# Side-chain replacements in a minibinder against a MerR family regulator

The starting design was a helical minibinder of 71 residues, modelled against a MerR family DNA-binding transcriptional regulator from Hyphomicrobiales.

Starting design: PQIVIAIILSKSKKLLSDDDYEEFDILLSEFFNNPEEAEKNFKELMKVLKKHPKVEKIFFKEYGQYLKRNQ

Target: MNFTSAGFDPAGGGVSDSGSENLTRIGDMAREFGVTLRALRFYEDKGLIQPIRHGATRLYRTSDRKRLDFVLLGRRVGFSLREIKQMIDLHDPEGSNIRQLKVMLDKSERQRGRLEKQREELAQALADLDGLIEKVQGQLAARA

The binder's second helix supplied most of the interface. At its centre, I26 lay against target F42, Y43 and R75. Around it, binder D19, D20 and E23 formed salt bridges with target R38, and binder D25 formed one with R75. Binder E22 and E30 hydrogen-bonded to target T36 and L81, respectively. At the edges, binder Q2 met target L115 and Q118, while binder E36 and E37 paired with target R82.

All structures and effects on binding here are computed estimates, not measurements. Each trial altered the template, meaning the best design so far, and every replacement was in the binder.

Trial 1. Relative to the template, I26W seemed to strongly disfavor the predicted complex. Isoleucine had fitted against target F42, Y43 and R75, whereas the variant could not be placed reliably. The indole ring was probably too large for that space.

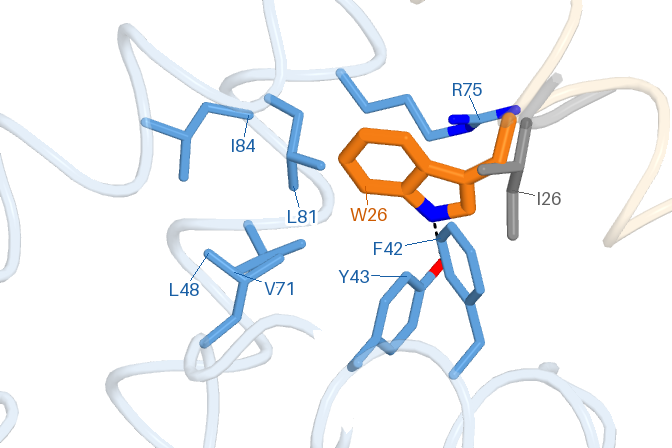
I26W near target F42, Y43 and R75, with the old side chain gray, the new one orange and target residues blue. Throughout, dashed lines are the polar contacts of just the one model drawn; some don't hold up in repeat predictions, and the text doesn't count them.

Trial 2. Versus the template, Q2H+E23F+I26P was predicted to bind far worse. No dependable arrangement emerged. Proline could have distorted the main helix, and phenylalanine could not keep the salt bridge to target R38, but the individual effects were not separated.

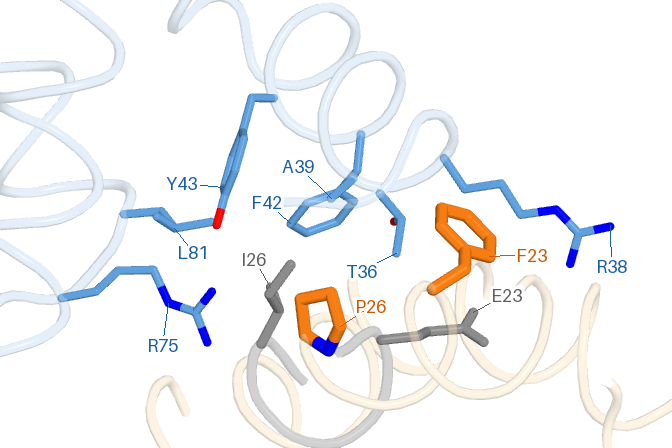
I26P and E23F near target R38, F42, Y43 and R75.

Trial 3. When D19E was introduced, predicted binding improved, and the variant became the template. Glutamate kept aspartate's contacts with target T36 and R38, including the salt bridge. Elsewhere, binder L27 gained contact with target F42, while binder Q2 loosened from L115. The extra methylene may have let the helix settle differently while preserving the charge pair.

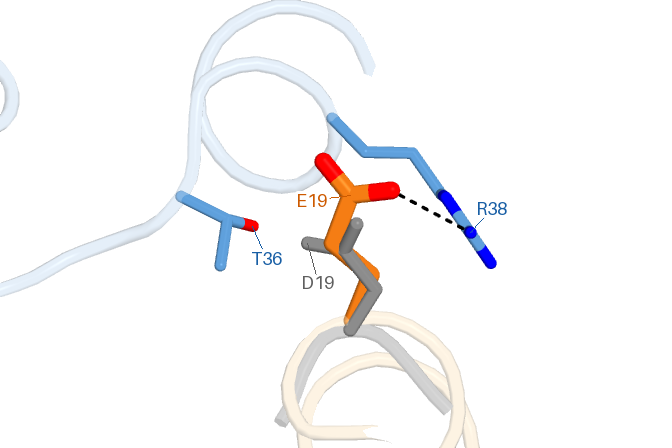
D19E beside target T36 and R38.

Trial 4. S17D seemed to leave modelled complex formation unaffected, so it was not kept. Neither side chain made a steady target contact from this loop, which probably left the added charge without a partner.

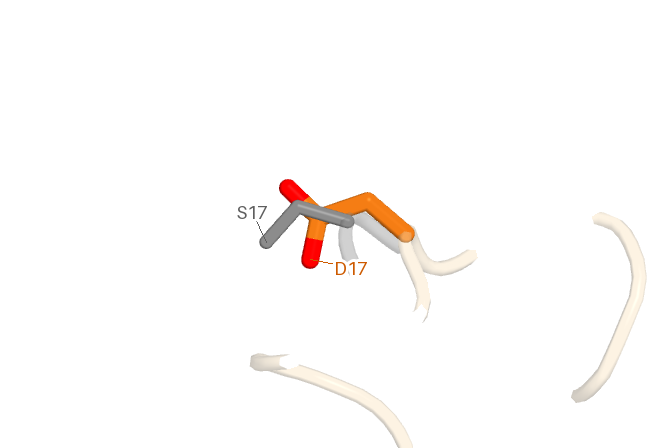
S17D, with no target residue close enough to draw.

Trial 5. Q2H was predicted to bind worse than the template. Glutamine had grazed target G78, L115 and Q118, and histidine only brushed R76 and Q118. Binder E19 even gained a hydrogen bond to target R38, so the contacts did not readily explain the decline.

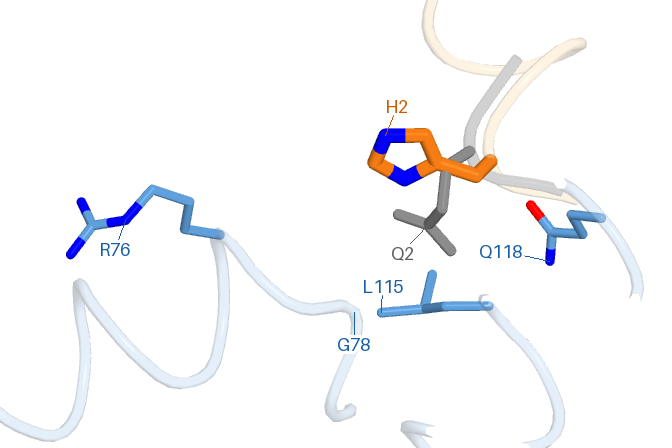
Q2H near target R76, G78, L115 and Q118.

Trial 6. With L27P, computed binding was greatly weakened. Leucine's contact with target F42 disappeared, although binder Q2 regained target L115. Proline lacks the backbone NH that helical hydrogen bonding requires, so it probably also destabilized the main binding helix.

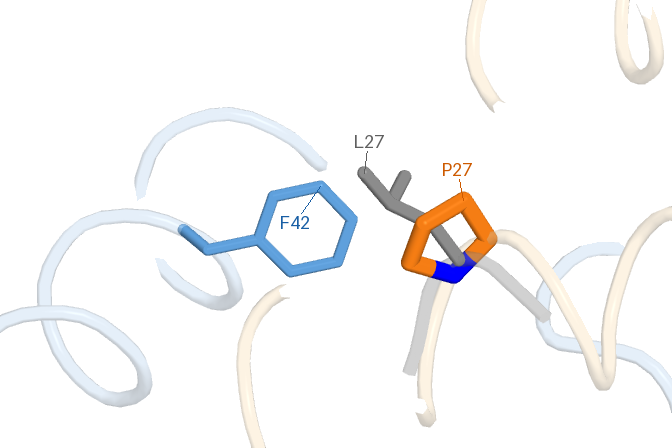
L27P beside target F42.

Trial 7. Relative to the template, E22Y+E30Y+E37F appeared to strongly disfavor complex formation, and the prediction gave no trustworthy placement. Binder E22 and E30 had hydrogen-bonded to the target backbone at T36 and L81, while binder E37 had hardly reached R82. Bulky tyrosines plausibly could not reproduce those bonds, though no single replacement could be blamed.

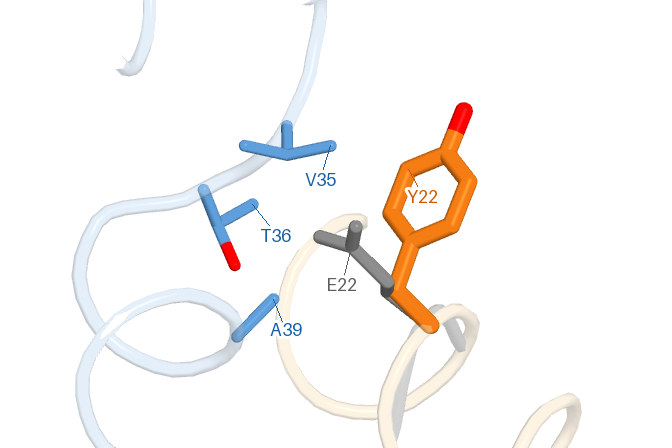
E22Y laid onto the earlier design's pose, near target V35, T36 and A39.

Trial 8. D25R was expected to bind far worse than the template. Aspartate had formed a salt bridge with target R75, and the variant had no convincing docked position. Reversing the charge likely turned attraction into repulsion.

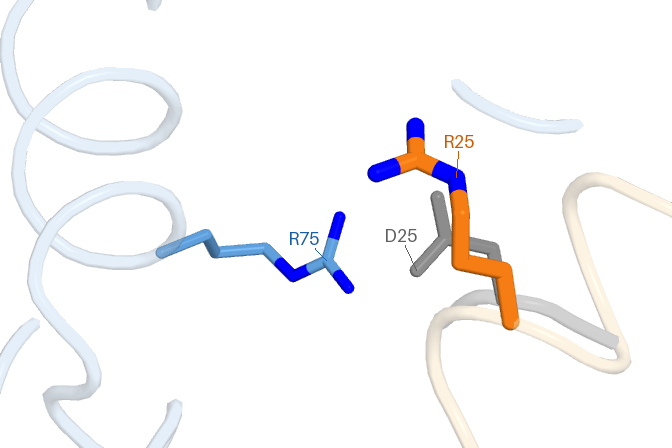
D25R beside target R75.

Trial 9. When E19K+L27Y+E36D+E37F was introduced, predicted binding fell sharply. The binder's position became uncertain, leaving no new contacts to interpret. Lysine put a positive charge where glutamate had paired with target R38, a plausible cause, but the changes near target F42 and R82 may also have mattered.

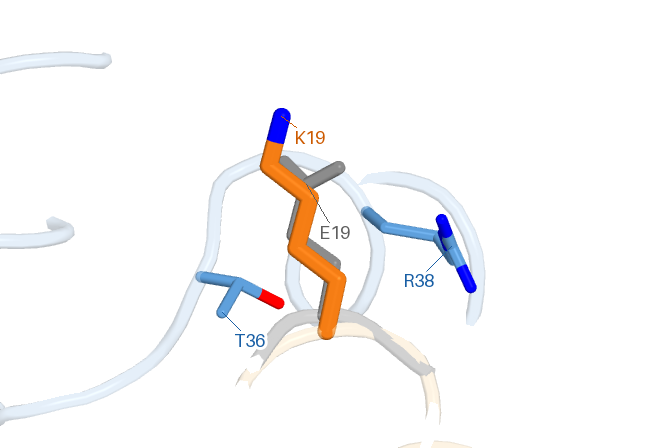
E19K beside target T36 and R38.

Trial 10. Q2Y+E22R+E23Q seemed to strongly disfavor the modelled complex. Tyrosine rested against target L115, but glutamine reduced the salt bridge with target R38 to a simple contact. Arginine traded the hydrogen bonds to target T36 for one to the G34 backbone. Losing two acids and adding a positive charge near R38 probably outweighed any gain.

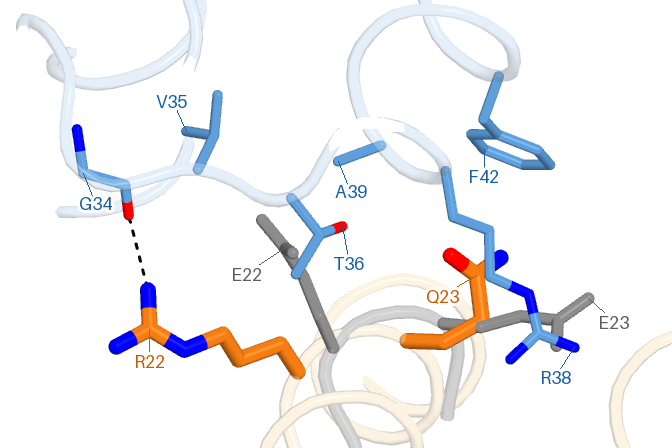
E22R and E23Q near target G34, T36 and R38.

Trial 11. Versus the template, E19D+E22Q+N33K+E56K was predicted to bind worse. Binder Q22 hydrogen-bonded to the target backbone at G34 and T36, binder K33 added contact with target G78, and position 56 stayed out of the interface. Undoing the replacement from trial 3 may have contributed, although aspartate still paired with target R38.

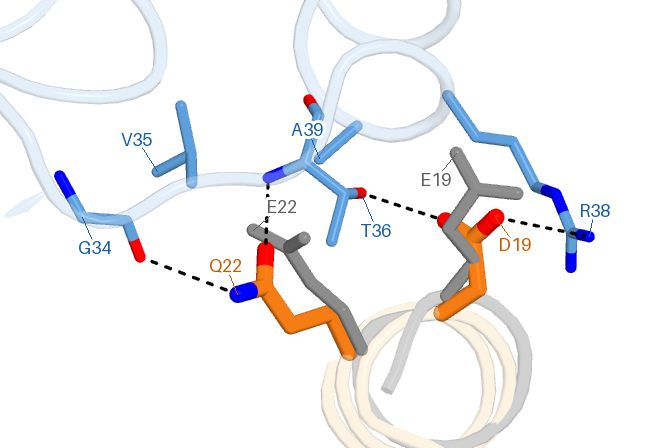
E22Q and E19D near target G34, T36 and R38.

Trial 12. When Q2L+D18E+E22Q was introduced, computed binding improved, and all three replacements entered the template. Leucine settled against target G78 and L115, which glutamine had only skimmed, while binder E18 lightly touched target T36. Binder Q22 again bonded to the backbone of target G34 and T36, as suits an amide that can both donate and accept hydrogen bonds. Binder E19 also gained hydrogen bonds, and binder I26 reached target A39. Because E22Q had also appeared in the poorer trial 11, its own contribution remained unclear.

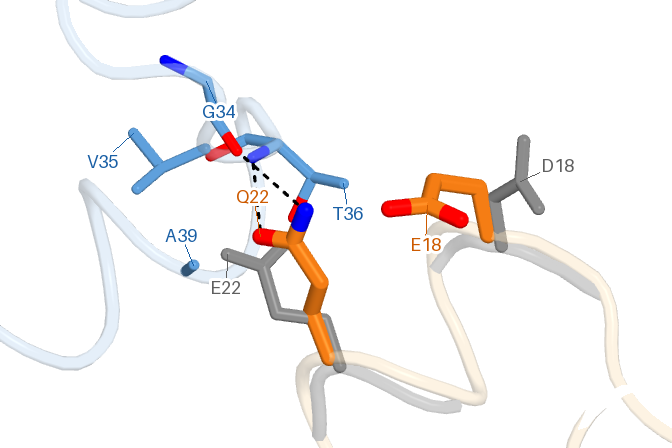
E22Q and D18E near target G34, V35 and T36.

Trial 13. Relative to the template, I3L+L27H+N33I+K40E seemed to favor the predicted complex, and the set was carried forward. Isoleucine touched target G78 as well as S80, histidine preserved the contact with target F42, and binder L3 made no steady contact. Position 40 had held a positive charge near target K46, so glutamate probably relieved repulsion. Together, these changes apparently outweighed the loss of binder E19's new hydrogen bonds and of binder D20's salt bridge to target R38.

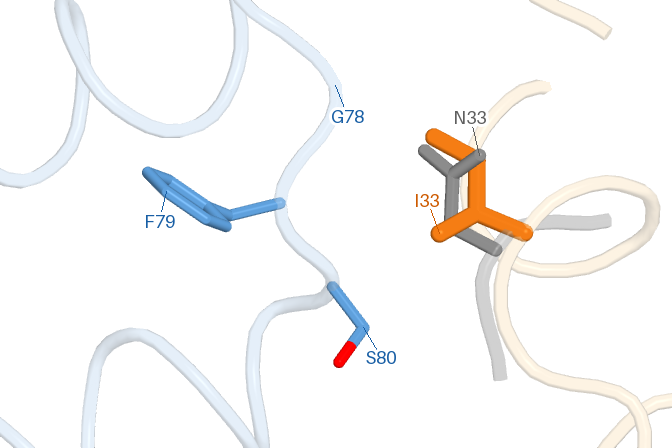
N33I beside target G78, F79 and S80.

Trial 14. D25Q was modelled as binding far worse than the template. Glutamine lost the salt bridge and backbone hydrogen bond with target R75, and binder I26 lost contact with target Y43. Alongside trial 8, this suggested that position 25 needed a negative charge, since even a neutral side chain was costly.

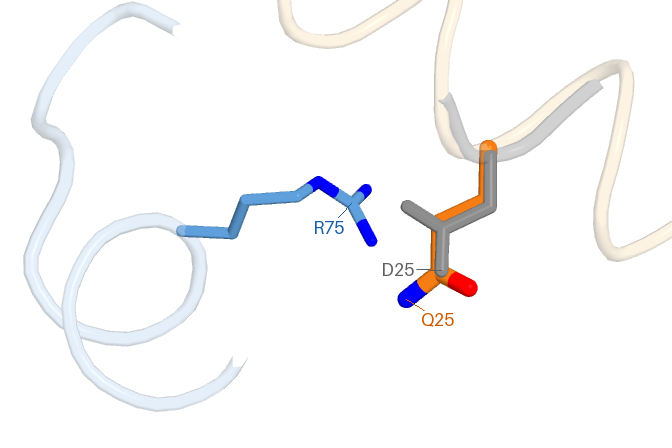
D25Q beside target R75.

Trial 15. With L2M+D25Q+E30F+I33Q, predicted binding was greatly weakened. The binder shifted, and its M2, Q25 and Q33 made only glancing contacts. Phenylalanine spread across target R75, S80, L81 and I84 but gave up the hydrogen bond to the L81 backbone. D25Q alone had been very damaging, so the other replacements could not be judged.

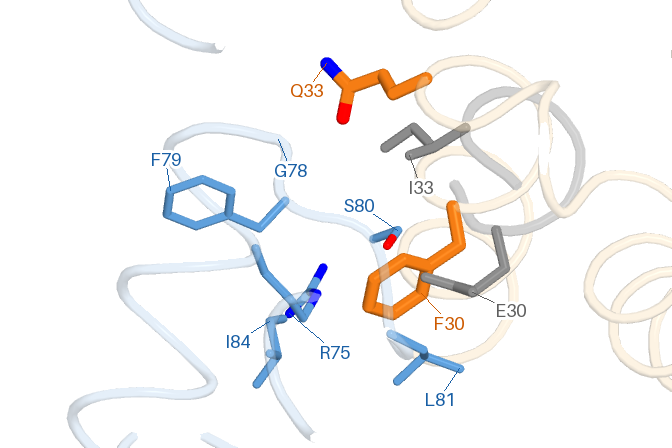
E30F and I33Q near target R75, G78, S80, L81 and I84.

Trial 16. P1S+I26Y+E30V appeared to strongly disfavor the computed complex, leaving the template unchanged. No reliable binding geometry was found. Binder P1 had scarcely met target Q118, so the likelier causes were tyrosine crowding target F42 and Y43, and valine's inability to hydrogen-bond to target L81.

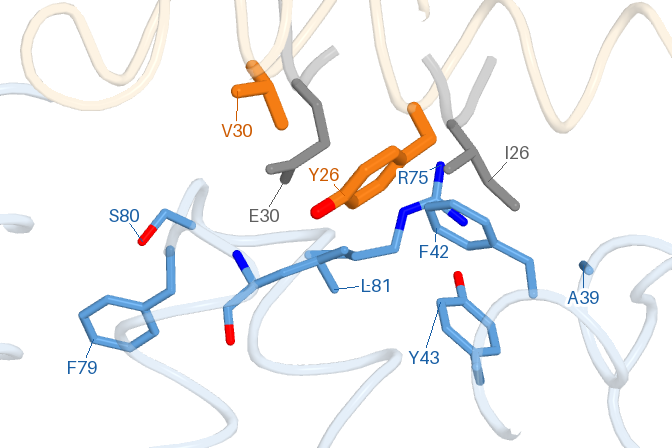
I26Y and E30V near target F42, Y43, S80 and L81.

The best design came from trial 13 and carried Q2L+I3L+D18E+D19E+E22Q+L27H+N33I+K40E. It was predicted to bind far better than the start, with a confidently modelled interface.

Final design: PLLVIAIILSKSKKLLSEEDYQEFDIHLSEFFINPEEAEENFKELMKVLKKHPKVEKIFFKEYGQYLKRNQ

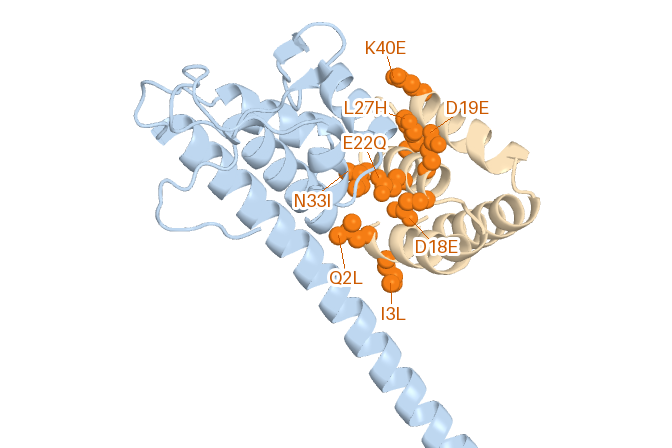
The final complex, with the target pale blue, the binder pale orange and side chains that differ from the start as orange spheres.

Against this target, the predictions favored an intact helix with a compact hydrophobic centre and acidic partners for the target's arginines. The clearest preferences were isoleucine at binder position 26, against target F42, Y43 and R75, and aspartate at 25, paired with R75. Near target R38 they favored glutamate over aspartate at binder position 19.

Evidence from combined replacements was less direct. The favored binders had glutamate at 23 for target R38, glutamine or glutamate at 22 for the backbone around target T36, and glutamate at 30 for the backbone of target L81. The best also had aliphatic side chains at 2 and 33 near target G78, and an acid at 40 near target K46. Either leucine or histidine at 27 could meet target F42.

The predictions argued against proline in the binding helix, large aromatic rings at 26, loss of the charge at 25, and positive side chains facing target R38 or R75.